Student: The target is a sensor protein from Pseudomonadota: MAHHHHHHMGTLEAQTQGPGSMSFRVIEREPRAQRVALQLVAIVKLTRTALLYSDPDLRRALLQDLESNEGVRVYPREKTDKFKLQPDESVNRLIEHDIRSRLGDDTVIAQSVNDIPGVWISFKIDDDDYWVALDRDQLDTVTG

The starting minibinder is: GIQKELKKELYKRIKELEKKIGDDDKDKVPAFVAPVKYILSDFDDGEFFVFILRIALAFLKYFLKKK

The predicted pose of the binder on its target:
């Protein structure tokens, strides 16, 4: 009986001193956070590659196709762009850390740019700055 | 399923690109294909895998269309 009690809701708080309860929250958020970060990195890398190697004459049609069919939006990033960072929460810090470790420390991750909500990630090609943007709903759908 | 069909189409278009690029731009093939292969090795099923395949195919379509 006592052994099942430390797994009950009442004894769960006593178990929170153990690594299991604290690890439970971290484990659930860390695997999802890592998955989201890797997925966002993949989207940015593919988008950068598409811009870097696409024929300039066909680039507009490519970007329209990505937006219309896949919900991937690409914009020039201007120095006057206003962006709002994601809330300072542990899951967002994990995601942003993983993104920056792969894309560079100067990568901006934002929840809106110029008041347009979404998941916004900056990248560079030579001296040119860009945003790639996804709707939050699109990200939830594809990350399932 | 659709994942297998999209993967087949992706590899087919990668081969077409490698053949088209040939001797003139052979150094560009690894730089173009490497991110795709890396992504495929990280994700092997699910809706994100299908999403990434569609993005890669969209890019390859316009790259192969150039005049």
């Amino acid at each position: 009986m006592a052994h099942h009690h430390h797994h009950h809701m009442g004894t769960l708080e006593a178990q929170t001193q153990g690594p299991g309860s604290m690890s439970f929250r971290v484990i659930e958020r860390e695997p999802r956070a890592q998955r989201v970060a890797l997925q966002l990195v993949a989207i940015v890398k593919l988008t950068r590659t598409a811009l870097l190697y696409s024929d300039p004459d066909l680039r507009r049609a490519l970007l329209q196709d990505l937006e219309s069919n896949e919900g991937v939006r690409v914009y020039p990033r201007e120095k006057t762009d206003k962006f709002k960072l994601q809330p300072d929460e542990s899951v967002n810090r994990l995601i942003e850390h993983d993104i920056r470790s792969r894309l560079g420390d100067d990568t901006v991750i934002a929840q809106s740019v110029n008041d347009i909500p979404g998941v916004w990630i900056s990248f560079k090609i030579d001296d040119d700055d860009y945003w790639v943007a996804l709707d939050r709903d699109q990200l939830d759908t594809v990350t399932g | 399923g659709i994942q297998k069909e999209l993967k087949k189409e992706l590899y087919k278009r990668i081969k077409e690109l490698e053949k088209k690029i040939g001797d003139d731009d052979k150094d560009k093939v690894p730089a173009f294909v490497a991110p795709v292969k890396y992504i495929l090795s990280d994700f092997d099923d699910g809706e994100f895998f299908v999403f990434i395949l569609r993005i890669a195919l969209a890019f390859l379509k316009y790259f192969l269309k150039k005049k």

Where do they meet?

Tutor: Binder helices 2 and 3 cover a mostly helical site, with hydrophobic target residues I43, L46, L62 and L66 alongside Q39, Y53, D65 and E70. All structures and binding effects here are computed, not measured.

Student: What does F48Y/I55R do?

Tutor: In helix 3, F48 contacts target Q39, I43 and V142, and I55 contacts target L46, L66, E70 and V72. The predicted effect is negative. No reliable pose emerges, but burying arginine among hydrophobic residues may be costly.

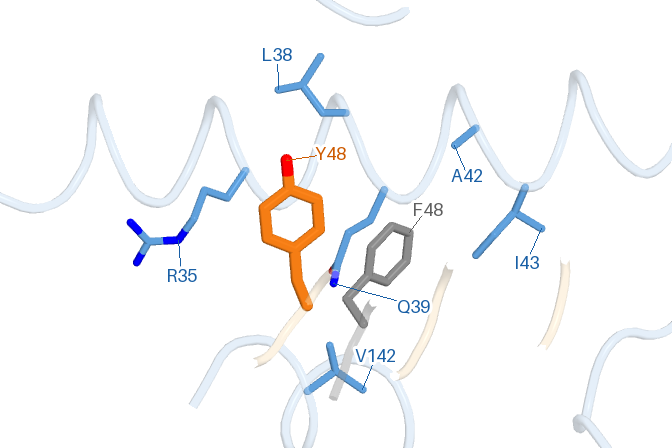
F48Y near target Q39, I43 and V142, with the old side chain gray, the new orange and target residues blue. Only one of the repeated predictions is pictured each time, with dashes for its possible hydrogen bonds; only those that persist from model to model count as bonds in the text.

Student: And K61R/F63Y?

Tutor: Further along helix 3, K61 forms a salt bridge with target D65, and F63 touches target Y53. The predicted effect is neutral, so the start remains the running best. Both substitutions are conservative, though the pose is too uncertain to interpret.

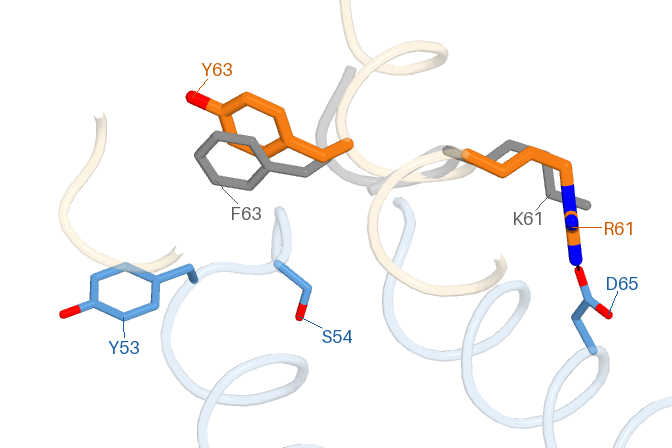
K61R/F63Y beside target Y53, S54 and D65.

Student: What about F51L?

Tutor: F51, in helix 3, rests against target I43, E70, V72 and V142. This mutant comes out ahead in the prediction and becomes the running best. Leucine retains target I43 and V72, while binder E47 gains a salt bridge with target R32. The smaller side chain may let the helix settle more comfortably.

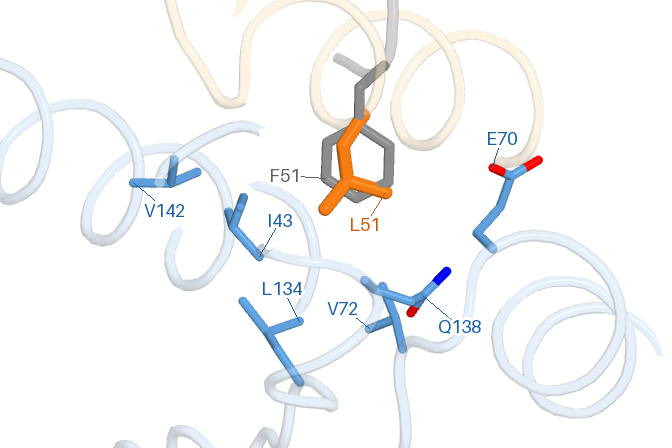
F51L among target I43, E70, V72 and V142.

Student: How does A31H/F63M fare?

Tutor: A31, in helix 2, touches target Y53, which F63 now only grazes. The predicted effect is positive, and both are kept. Histidine merely brushes target Y53, and methionine target Y53 and S54, so the contacts do not explain the gain.

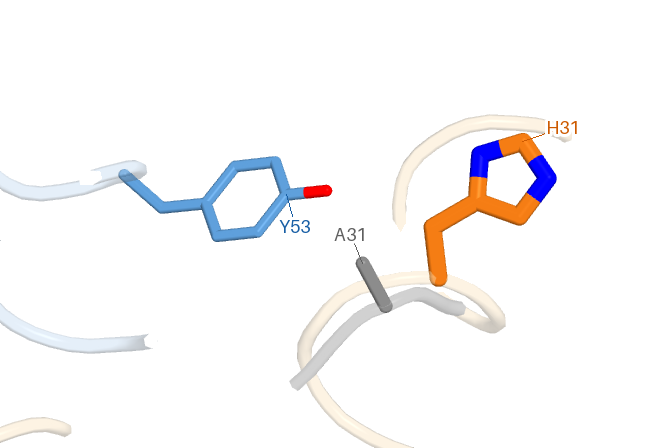
A31H beside target Y53.

Student: And F43L/Y62V?

Tutor: Loop residue F43 covers target L38 and Q39. Y62 lies against target A61, L62 and D65, hydrogen-bonding to the aspartate. The pair comes out behind in the prediction. Leucine keeps only target Q39, and valine touches target L58 and L62 without the hydrogen bond. Either loss could matter.

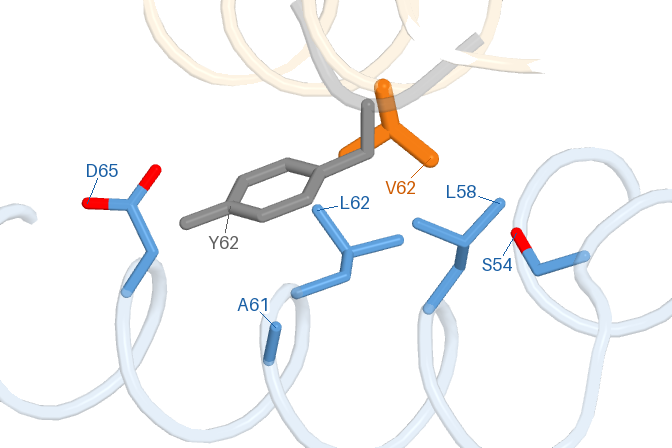
Y62V near target L58, A61, L62 and D65.

Student: What happens with I52L/I55K?

Tutor: In helix 3, I52 contacts target Q39, A42 and I43, and I55 sits among target I43, L46, L66 and V72. The predicted effect is strongly negative, with no dependable pose. As with arginine, a buried charge at binder position 55 is the likelier cause.

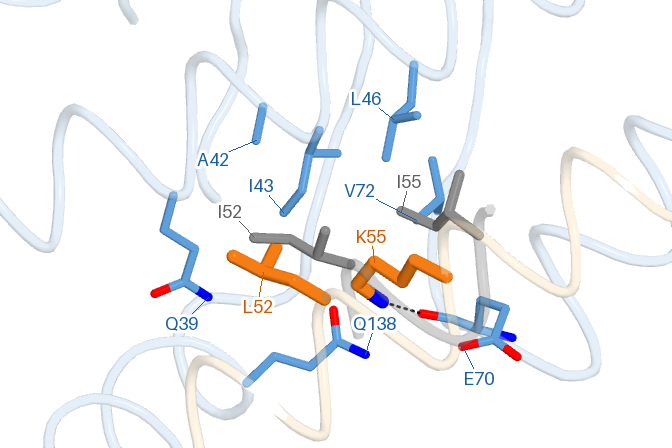
I52L/I55K near target A42, I43, L46 and V72.

Student: How about F32V/P35E?

Tutor: In helix 2, F32 touches target T49 and Y53, while P35 skims T49. The mutant comes out ahead in the prediction and is carried forward. Valine keeps target Y53, glutamate rests on target T49, and binder I39 gains target K45. Removing proline may steady the helix, though neither substitution is isolated.

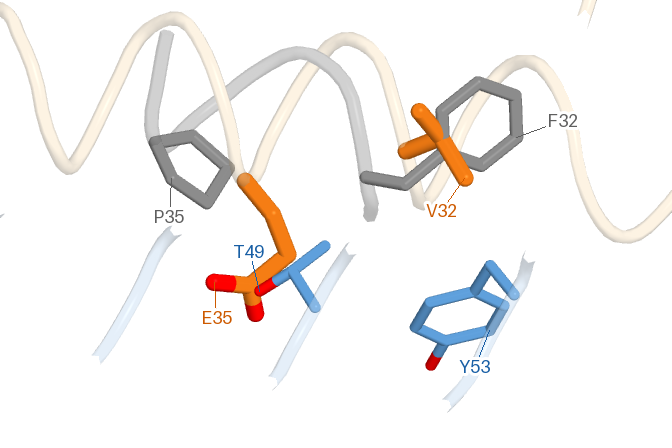
F32V/P35E beside target T49 and Y53.

Student: And E47K/F59A?

Tutor: In helix 3, E47 makes a backbone hydrogen bond to target Q39, and F59 spans target T49, A50 and Y53. Here the predicted effect is negative. Lysine touches target V142 instead, and alanine reaches only target A50, probably leaving that surface underfilled.

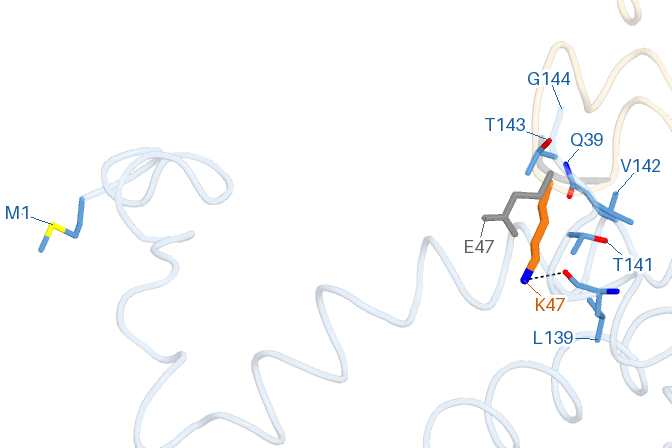
E47K near target Q39 and V142.

Student: What of F59I/Y62H?

Tutor: These replace the rings over target T49, A50 and Y53 and over target A61, L62 and D65. The mutant falls behind in the prediction. Isoleucine shifts to target L46, A50 and L62. Histidine still hydrogen-bonds to target D65, but binder K61 loses its salt bridge. Preserving the hydrogen bond appears insufficient.

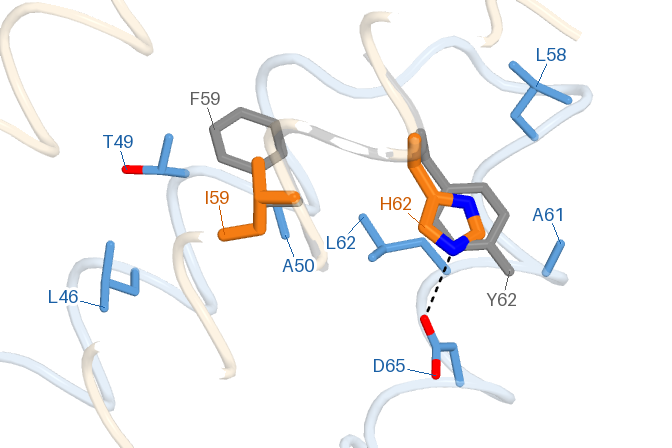
F59I/Y62H among target L46, A50, L62 and D65.

Student: And E47M/Y62W?

Tutor: E47 bonds through its backbone to target Q39, and Y62 through its side chain to target D65. This pair comes out far behind in the prediction. Both bonds survive and tryptophan adds target L58, although binder F59 loses target Y53. Extra bulk or the lost charge might matter, but the contacts hardly explain so large a drop.

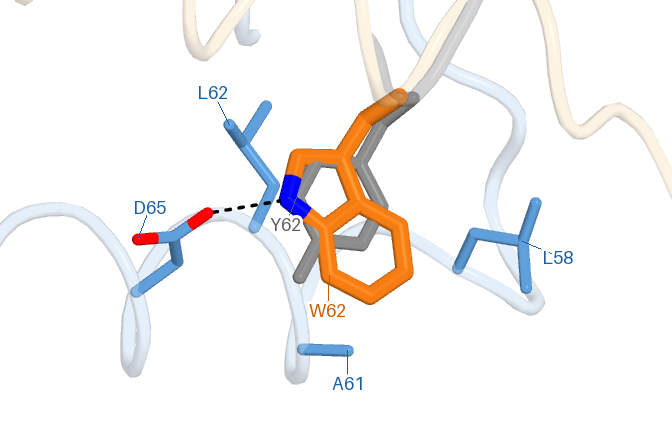
Y62W against target L58, A61, L62 and D65.

Student: What does F49Q/F59V do?

Tutor: F49, in helix 3, makes a backbone hydrogen bond to target Q39, and F59 covers target T49, A50 and Y53. The predicted effect is negative. Glutamine has no lasting contact, valine touches target A50 and L62, and several other binder contacts lapse. Losing the rings may loosen the packing.

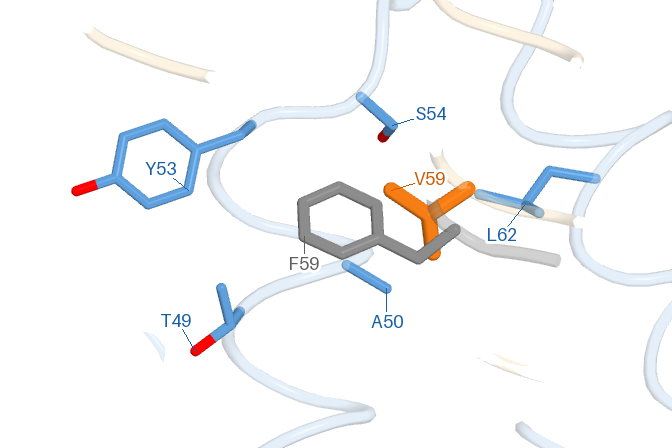
F59V near target T49, A50, Y53 and L62.

Student: How about I39W/A58Y?

Tutor: I39, in helix 2, contacts target A42, K45 and L46, while A58, in helix 3, grazes target L62 and L66. The predicted effect is strongly negative. Tryptophan adds target V41, and tyrosine hydrogen-bonds to target N69 and E70. Yet binder A56 loses target L46 and binder F59 loses target Y53, suggesting that the bulk displaces the helices.

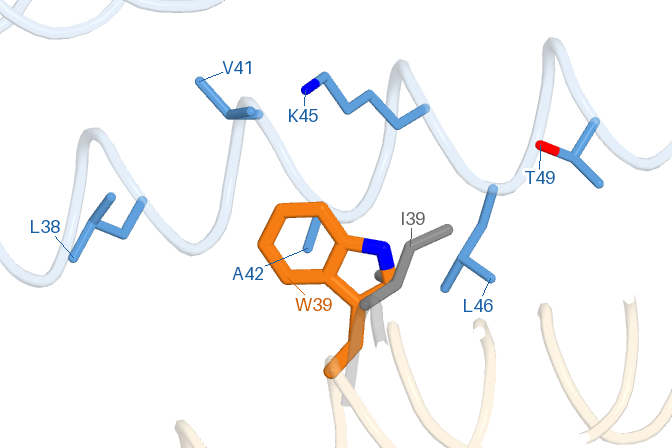
I39W beside target V41, A42, K45 and L46.

Student: And D25R/I52L?

Tutor: Loop residue D25 has no regular target contact, and I52 touches target Q39, A42 and I43. The mutant comes out ahead in the prediction, becoming the running best. Arginine also stays off the interface. Leucine keeps target A42 and I43, and binder F48 trades a hydrogen bond with target Q39 for one with target V142. Credit is uncertain, but leucine's acceptance further implicates I55K in the earlier drop.

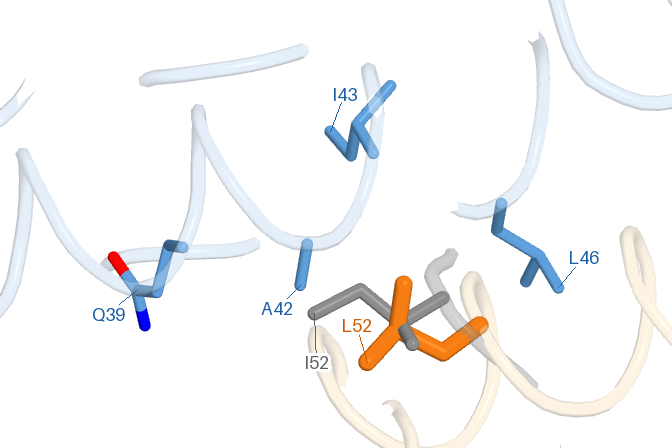
I52L beside target Q39, A42, I43 and L46.

Student: What about F48Y/K61Y?

Tutor: F48 contacts target Q39, I43 and V142, and K61 pairs with target D65. The result is behind in the prediction. Binder Y48 leaves target V142 for L40, L134 and R136, while binder Y61 finds no stable partner. Either that shift or the missing salt bridge could be responsible.

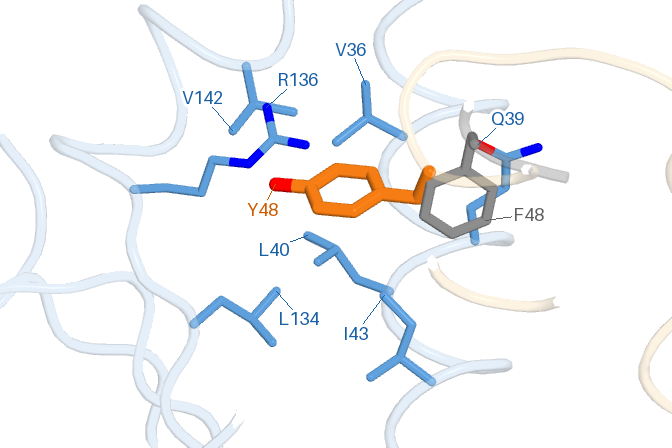
F48Y among target Q39, L40, I43, L134 and R136.

Student: And Q3I/F48V?

Tutor: Q3, in helix 1, is off the interface, while F48 lies against target Q39, I43 and V142. The predicted effect is positive, so both stay. Isoleucine makes no steady contact, and valine keeps target Q39 and I43. Binder V36 gains target L46 and binder L51 regains target I43. A smaller residue may allow closer seating, though Q3I could contribute indirectly.

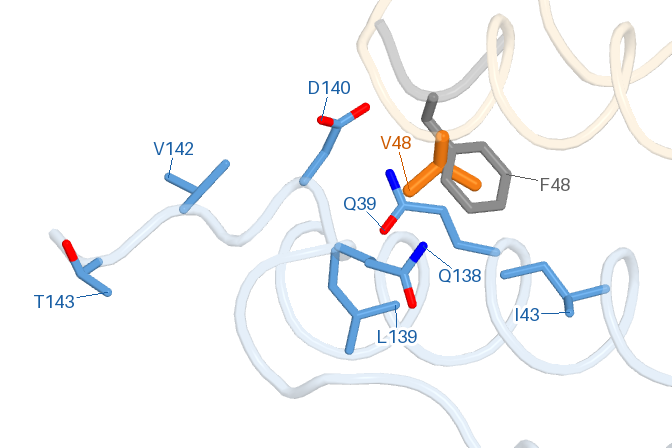
F48V near target Q39, I43 and V142.

Student: How does V36A/F59L fare?

Tutor: V36, in helix 2, touches target L46, and F59 spans target T49, A50 and Y53. The mutant comes out about level in the prediction and is not kept. Alanine grazes target L46, and leucine holds only target A50. A new hydrogen bond from binder E35 to target T49 may compensate.

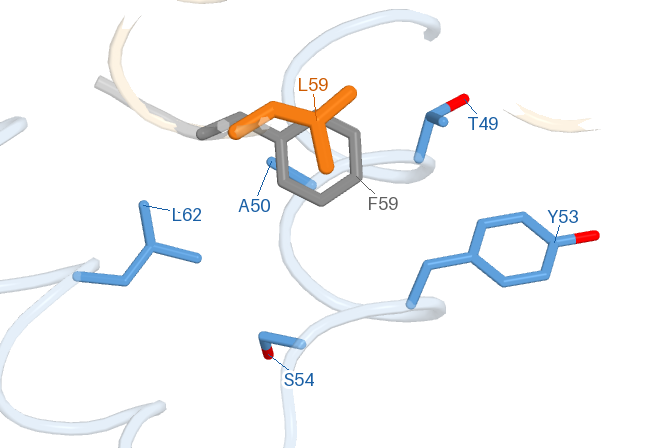
F59L near target T49, A50 and Y53.

Student: Which design is best overall?

Tutor: The one carrying Q3I/D25R/A31H/F32V/P35E/F48V/F51L/I52L/F63M, far ahead of the start in the prediction: GIIKELKKELYKRIKELEKKIGDDRKDKVPHVVAEVKYILSDFDDGEVFVLLLRIALAFLKYMLKKK

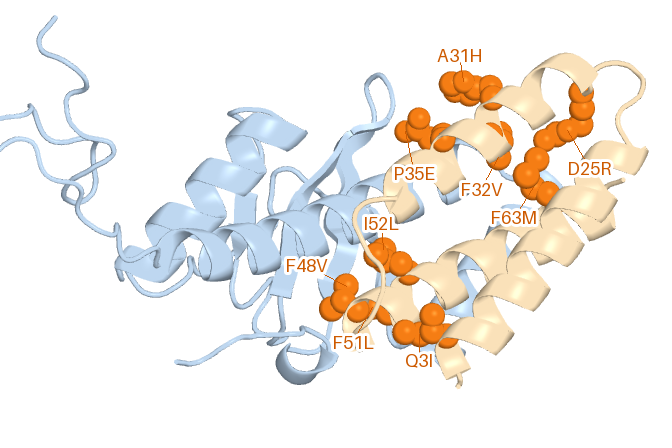
The final complex, with the target pale blue, the binder pale orange and side chains that differ from the start as orange spheres.

Student: What does this target want from a binder?

Tutor: The predictions favor moderately sized aliphatic residues at binder positions 39, 48, 51, 52 and 55, covering the patch around target I43 and L46. They favor phenylalanine at binder 59 over target T49, A50 and Y53, with leucine possibly tolerated, and binder K61 and Y62 engaging target D65. In the final model, binder H31 hydrogen-bonds to target Y53, and binder K66 forms salt bridges with target D55 and D57.

They argue against positive charge at binder 55, large rings at binder 39 and 58 together, tyrosine at binder 48, and replacing binder Y62, although those lessons all come from paired substitutions. Close fit appears to matter more than added contacts.